# An antibody Fv against a bacterial dodecin domain-containing protein

## The starting interface

The starting design is an antibody Fv modelled against the helix and strands of a bacterial dodecin domain-containing protein. All structures and binding effects described here are computed, and none is measured in the laboratory.

Target sequence: MSTVVKVIEINAASKKGLEDAVAGGLKKVSKSVKNIKGAWVNGIKVVTNDDGSIDEWRVDLKVSFLVS

Starting design: VH: QVQLVQSGAEVKKPGSSVKVSCKASGYTFERYGISWVRQAPGQGLEYLGIIRLIFDLINYNEKFKGRVTITADKSTSTAYMELSSLRSEDTAVYYCARFTDIITKGEPDVAVWGQGTMVTVSS VL: DVVMTQSPLSLPVTLGQPASISCRSSQSLLYSSDKADLYWFQQRPGQSPRRLIYEGSNRDSGVPDRFSGSGSGTDFTLKISRVEAEDVGVYYCMQDDEQPWTFGQGTKLEIK

Predicted structure:
Amino acid sequence: MSTVVKVIEINAASKKGLEDAVAGGLKKVSKSVKNIKGAWVNGIKVVTNDDGSIDEWRVDLKVSFLVS
Amino acid sequence: QVQLVQSGAEVKKPGSSVKVSCKASGYTFERYGISWVRQAPGQGLEYLGIIRLIFDLINYNEKFKGRVTITADKSTSTAYMELSSLRSEDTAVYYCARFTDIITKGEPDVAVWGQGTMVTVSS
Amino acid sequence: DVVMTQSPLSLPVTLGQPASISCRSSQSLLYSSDKADLYWFQQRPGQSPRRLIYEGSNRDSGVPDRFSGSGSGTDFTLKISRVEAEDVGVYYCMQDDEQPWTFGQGTKLEIK
């Protein structure tokens, strides 16, 4: 039995905040795989309303996980 | 343009098998799952299963008890669904769909359904 | 299996009036503070289904803003603020929180 580390890049988002966006993205991946090893927050973007207030935090994540 | 194109309609006898193809284009095939859903005449939608190549994962609706086999060919960007031991109640339109639960960076964020494949099981 | 219960199953509506479709899940579909594993699809007569709403409340590209999705962890609503003739069809909710993925029974929207 061999173990392979795979890395995927995903987008995730939250209206609440950056930490919530990251945690939500990882939870979504966790429904498909059980062995998430970590993630790199590769990029952060905000979407704003017309008045400059923050509408949504968006993140790009590199997520590593084990596949057997 | 993200697109899913399915094979044509089939008429089958009870006890036989049918294999429906779903060719994807406009995106990196292995990054998104392809799910299969059917709809019997005048009825609602019923999930059959999903293949996600990036996770090396296939899930089936256990209702079908191993009669469904889902495969994919990365070189042709084509997913397949095979239903064996056909019964008259398997008469339905079979759809493939990409309505992703994970958005891969650099790929279009769209949901798309194939046009459907009518499978008629009759003696 | 997660049970998805829609109401009403038949929804006759006068043109220009609002419509509201309810979907209840047998367990919470939240995976984050504001995202749920809940989708709404529209199926017009003779057509493939079309995604309207994803993650509980996000409108898909090209979907008119008269459609909106809202809800809590188990109770979700699709609203159409002003029904148009093109909105005739069957509407389905779906969850992808747990395998097997399951749909509601469908709500047939008709113009009366």

Numbering is sequential along each chain. Binder residues are marked HC (heavy chain) or LC (light chain), and unmarked residues belong to the target.

In CDR-H2, HC F55 rests in a largely hydrophobic patch formed by target I8, S32, V33 and F65. CDR-H3 pairs its backbone with the target strand at E9 and N11. The light chain covers the helix, setting aspartates against target K28 and K31, and reaches toward target K15 and E56.

## The helix lysines and the heavy-chain loops

Round 1. Applied to the starting design, LC D37Y is predicted to be highly detrimental to binding. LC D37 forms salt bridges with target K28 and K31, whereas the tyrosine variant cannot be placed reliably on the target. Lost charge pairing and added bulk are both plausible causes. The starting design remains the incumbent, the best design so far and the base for the next mutation.

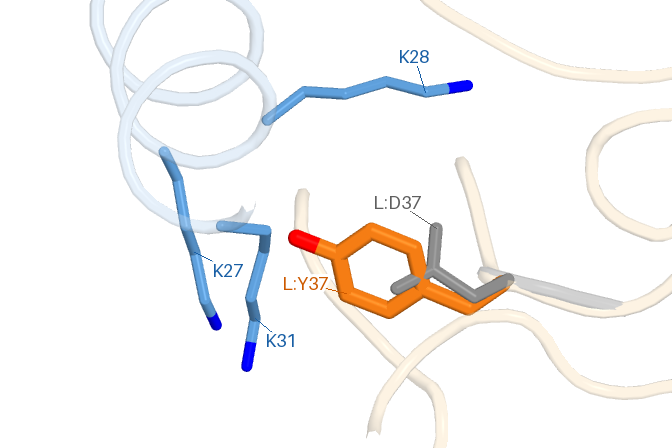
LC D37Y near target K27, K28 and K31, with the old side chain in gray, the new one in orange and target residues in blue. The close-ups each come from a single predicted structure, whose polar contacts are dashed; some don't hold up in repeat predictions, and the text doesn't count them.

Round 2. HC I54V + LC Y39F leaves predicted potency about the same and is not kept. HC I54 lies against target I8, while the shorter valine instead makes a backbone hydrogen bond to K6. LC Y39F gives up a glancing contact with K28, and HC K105 loses its backbone hydrogen bond with E9. These losses appear to be minor or offset.

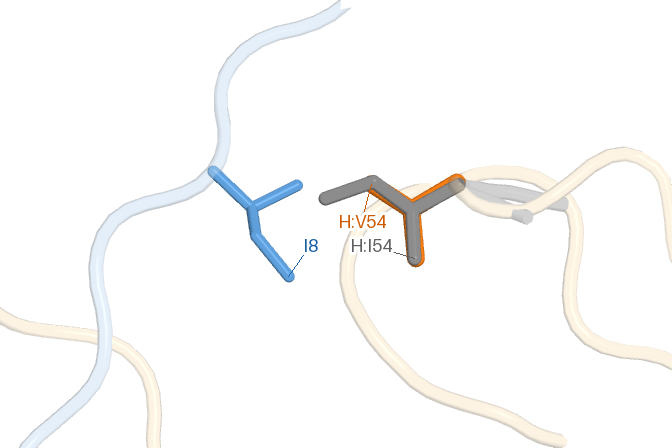
HC I54V beside target I8.

Round 3. The computed change in binding for LC D97S is essentially none, and the incumbent stays. The salt bridge to target K31 dwindles to a marginal contact. In the incumbent, LC D37 also pairs with that lysine, which may make the charge on LC D97 dispensable.

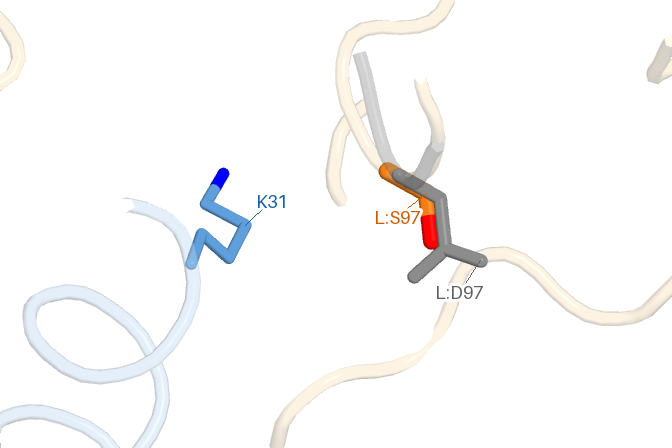
LC D97S beside target K31.

Round 4. With HC K105G + LC S33R, predicted binding goes down sharply, and the pair is dropped. HC K105 pairs with the backbone of target E9 and forms a salt bridge with D60, while LC S33 touches K16 and hydrogen-bonds to D20. The variant has no dependable binding geometry. Glycine may loosen the loop as well as removing its charge, and arginine may crowd or repel K16, but the effects cannot be separated.

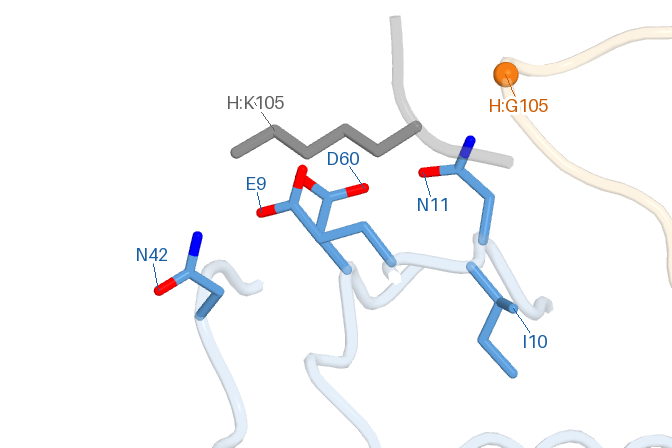
HC K105G with target E9, I10, N11, N42 and D60.

Round 5. Under HC R52S + LC Y39F, modelled binding is largely unaffected, and neither mutation is kept. The hydrogen bond from HC R52 to target S32 disappears, as does the faint contact between LC Y39 and K28. Neither seems to contribute much in this background.

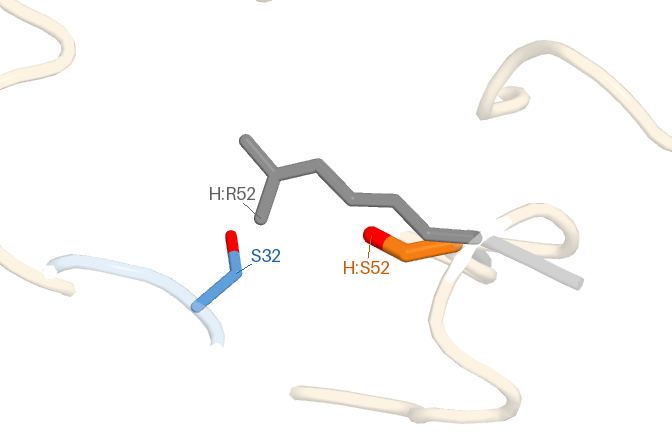
HC R52S beside target S32.

Round 6. HC I102L is predicted to be neutral for binding, so the isoleucine stays. Both side chains nestle against target I10, K28 and V29. This spot between strand and helix apparently accepts either branching pattern in an aliphatic residue of this size.

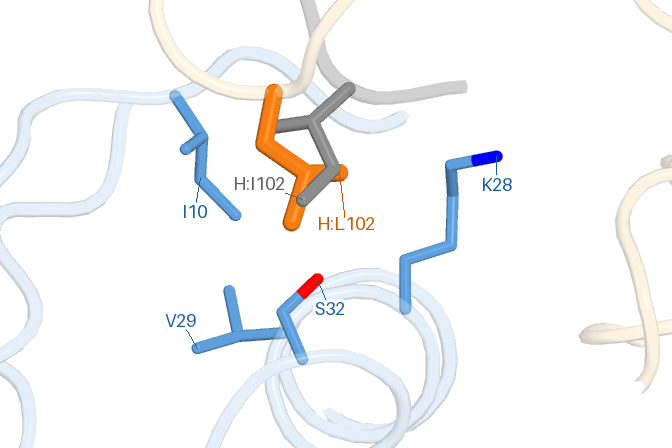
HC I102L among target I10, K28, V29 and S32.

## CDR-L3, the hydrophobic patch and the strand edge

Round 7. LC W101Y renders the binder more potent in the prediction, and the variant becomes the incumbent. Neither ring makes a lasting contact with the target, so the contacts do not explain the gain. The smaller aromatic might help neighbouring loops settle.

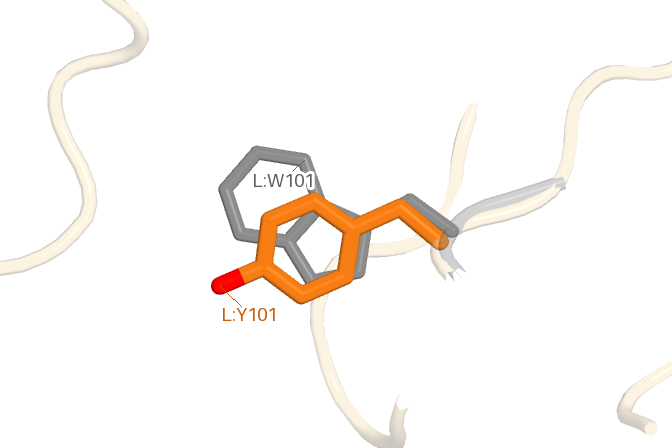
LC W101Y, with no target residue close enough to be drawn.

Round 8. The computed change for HC F55W + LC S33T is a large decrease in binding, and the incumbent stands. HC F55 fits against target I8, S32, V33 and F65, and LC S33 hydrogen-bonds to D20 beside K16. No trustworthy placement emerges for the variant. Tryptophan may be too large for the patch, though threonine's extra methyl could also disturb the fit at D20.

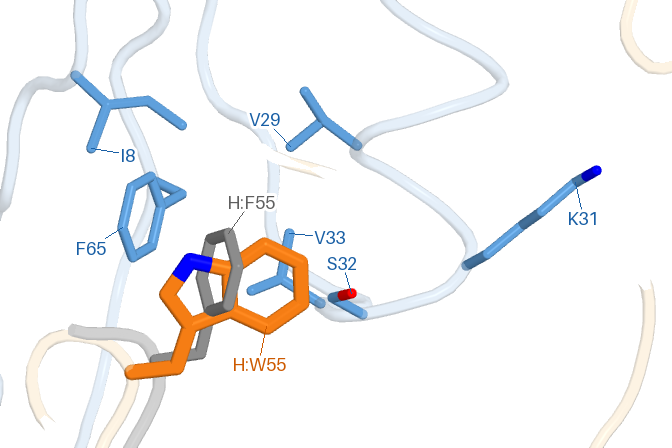
HC F55W, laid onto the earlier design's pose, with target I8, V29, K31, S32, V33 and F65.

Round 9. With HC I54L + HC K105L, predicted binding goes down, and both are discarded. HC L54 keeps the isoleucine's contacts with target K6 and I8. HC L105 still lies against E9 and D60 but lacks the salt bridge and the backbone hydrogen bond. Since that hydrogen bond is lost without net cost in round 2, the missing positive charge is the likelier cause.

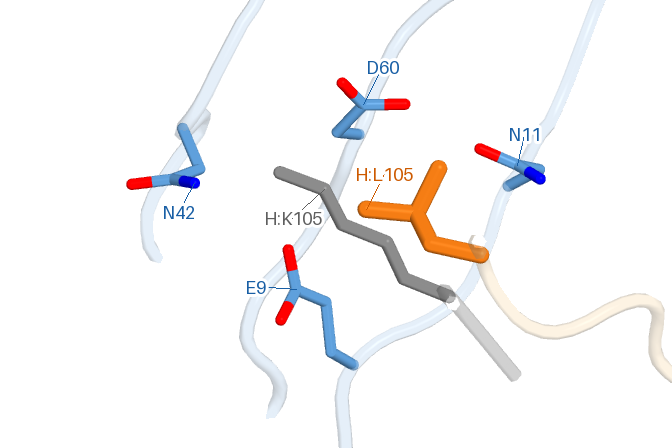
HC K105L with target E9, N11, N42 and D60.

Round 10. Under HC F55Y + LC S32H, modelled binding is far worse, and the pair is not kept. In the incumbent, HC F55 occupies the hydrophobic patch and LC S32 only grazes target D20 and G24. The variant's position is too uncertain to assign contacts. A hydroxyl may be costly to bury in the patch, or histidine may not fit against the helix.

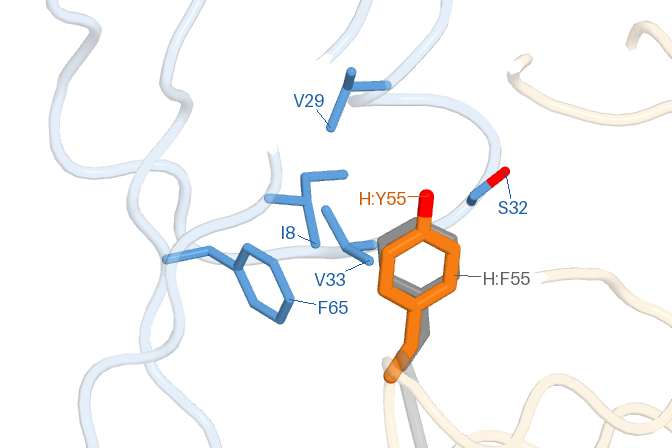
HC F55Y with target I8, V29, S32, V33 and F65.

Round 11. Applied to the incumbent, HC I103V + LC D97T is predicted to be detrimental and is set aside. Valine preserves the backbone pairing with target N11. Threonine gives up the salt bridge to K31, and HC R52 loses its hydrogen bond to target S32. Similar losses are tolerated separately in rounds 3 and 5, so the cost may come from combining them or from the new side-chain shapes.

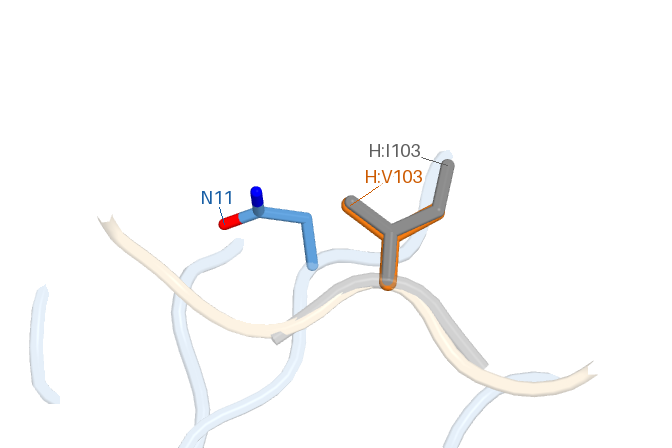
HC I103V beside target N11.

## The helix face and the acidic strand residues

Round 12. HC L57F + LC Y31F is expected to make the binder more potent, and both mutations join LC W101Y in the incumbent. HC F57 rests on target S32 as the leucine does, and LC F31 covers G24, K27 and K28 as the tyrosine does. HC F55 now also reaches V29. Closer nonpolar packing along the helix is a reasonable reading, although neither mutation can be credited alone.

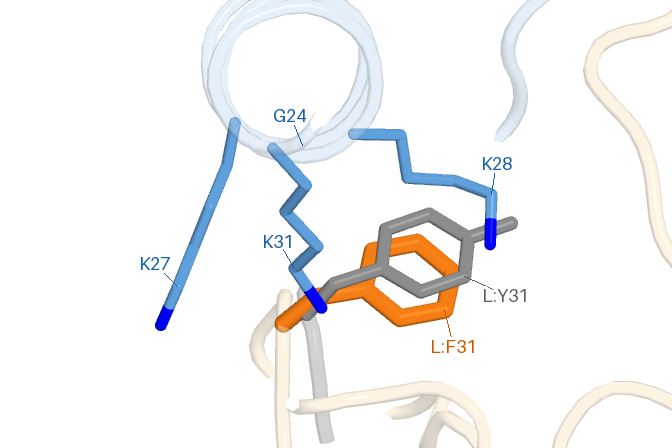
LC Y31F with target G24, K27, K28 and K31.

Round 13. The computed change for HC R52A + HC K105D is a decrease in binding, so the incumbent holds. Alanine removes the hydrogen bond to target S32. Aspartate loses the salt bridge to D60 and brings a negative charge close to E9, probably an unfavorable exchange. CDR-H3 also rearranges its contacts: HC I103 leaves its backbone pairing with N11 and touches I8, while HC T104 pairs with E9 and touches N11. HC F55 loses contact with V29.

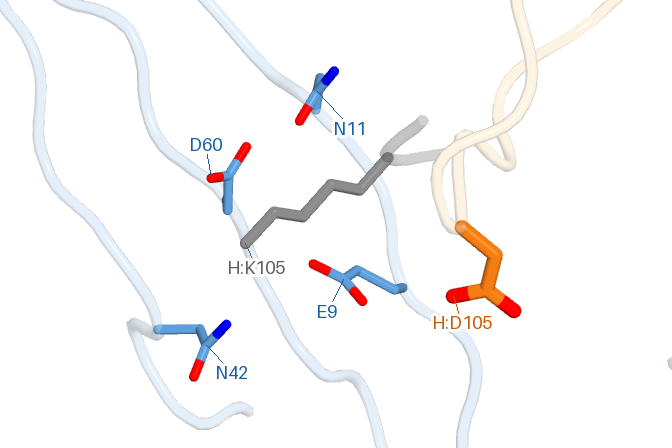
HC K105D with target E9, N11, N42 and D60.

Round 14. With HC R52K + HC D109N, predicted binding goes up, and both are carried forward. Lysine retains the hydrogen bond to target S32, and HC position 109 has no stable target contact before or after. Target K28 switches its salt bridge from LC D37 to LC E55. Removing a charge in CDR-H3 may encourage this switch, but the two mutations are not tested apart.

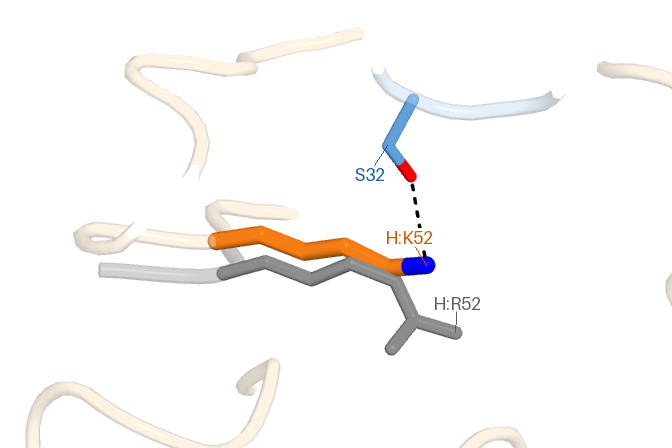
HC R52K beside target S32.

Round 15. Under HC K52A, modelled binding is worse, and the lysine stays. The hydrogen bond to target S32 goes, along with the contact of HC F55 with V29 and a salt bridge that HC K105 makes with E9 in the incumbent. Serine loses the same hydrogen bond without net cost in round 5, so the lysine's value may lie in supporting other contacts in this later background.

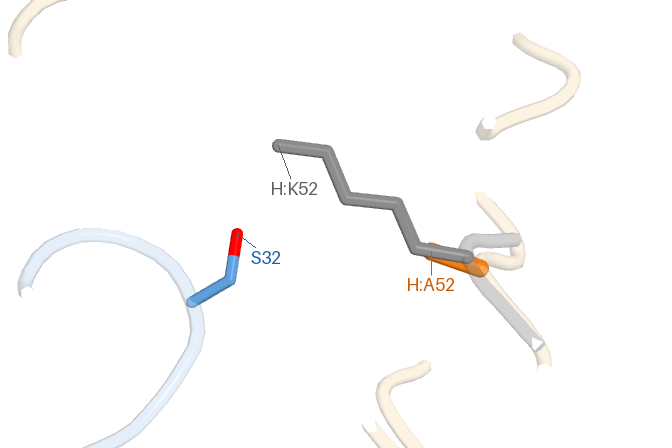
HC K52A beside target S32.

## CDR-L1 and its neighbours

Round 16. HC L53K + LC F31D is predicted to be strongly detrimental to binding and is dropped. HC L53K loses only a slight contact with target K6. LC D31 still touches K27 and K28 and gains a salt bridge to K31, but no longer covers G24. Charge pairing may be a poor substitute for a ring lying over the helix glycine, though lysine could also unsettle CDR-H2.

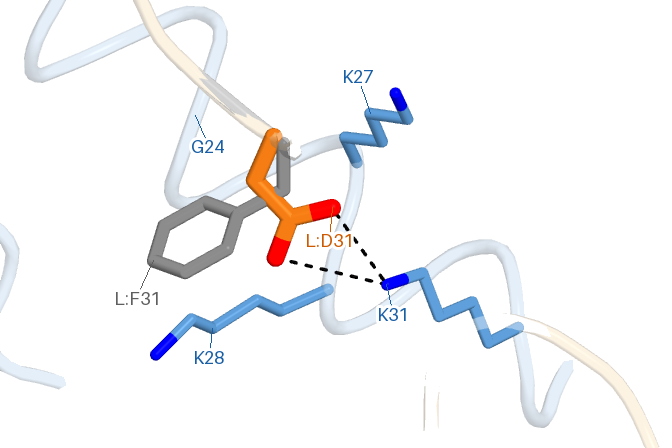
LC F31D with target G24, K27, K28 and K31.

Round 17. LC K35N renders the binder less potent in the prediction and is not kept. The lysine lies against target A13 and forms a salt bridge with E56, whereas asparagine hydrogen-bonds to the A13 backbone. Elsewhere, LC D37 regains its salt bridge with K28, LC Y39 hydrogen-bonds to K28, and LC D34 is no longer near the like charge of E56. These gains apparently do not make up for losing the long, positive side chain.

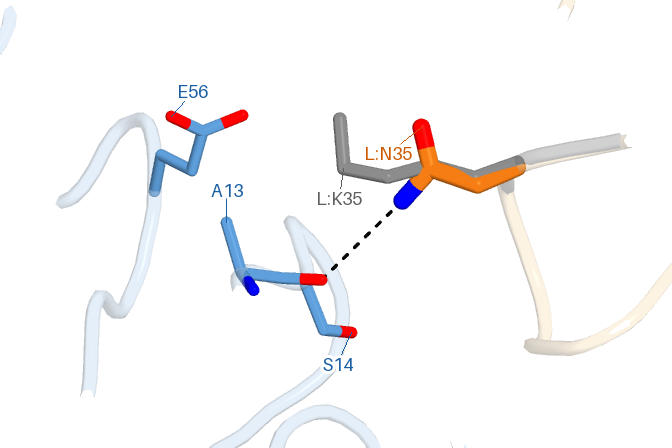
LC K35N with target A13, S14 and E56.

## The interface as a whole

The best design is the incumbent from round 14, which is predicted to bind far better than the start. It carries HC R52K + HC L57F + HC D109N + LC Y31F + LC W101Y.

Final design: VH: QVQLVQSGAEVKKPGSSVKVSCKASGYTFERYGISWVRQAPGQGLEYLGIIKLIFDFINYNEKFKGRVTITADKSTSTAYMELSSLRSEDTAVYYCARFTDIITKGEPNVAVWGQGTMVTVSS VL: DVVMTQSPLSLPVTLGQPASISCRSSQSLLFSSDKADLYWFQQRPGQSPRRLIYEGSNRDSGVPDRFSGSGSGTDFTLKISRVEAEDVGVYYCMQDDEQPYTFGQGTKLEIK

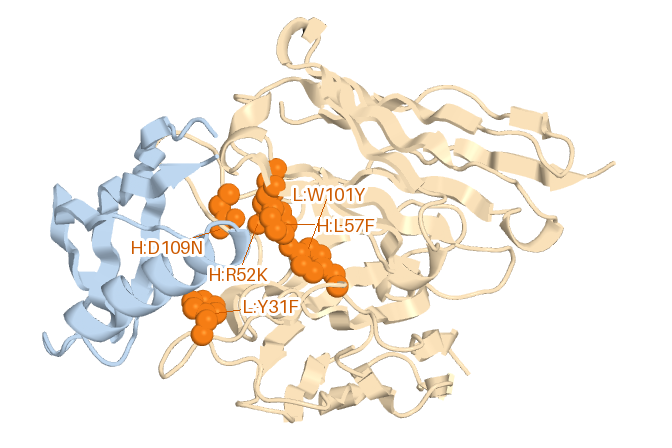
The whole final complex, with the target in pale blue, the binder in pale orange and the side chains that differ from the start as orange spheres.

The predictions favor a nonpolar centre: phenylalanine at HC 55 in the patch around target I8 and F65, isoleucine or leucine at HC 102, and an aromatic ring at LC 31 over target G24. Phenylalanines at LC 31 and HC 57 are favored as a pair. Alongside this centre, HC I103 and HC K105 pair their backbones with the target strand.

Around it, the predictions favor complementary charges. LC D37 and LC E55 face the helix lysines, HC K105 faces target E9 and D60, and LC K35 reaches target E56. Lysine at HC 52 is preferred to alanine beside target S32. Positions without steady target contact also deserve attention, as LC W101Y shows.

The predictions argue against tyrosine at LC 37 and asparagine at LC 35. On the less direct evidence of paired mutations, they also favor avoiding a larger or more polar ring at HC 55, loss of the positive charge at HC 105, and an acid in place of the ring at LC 31.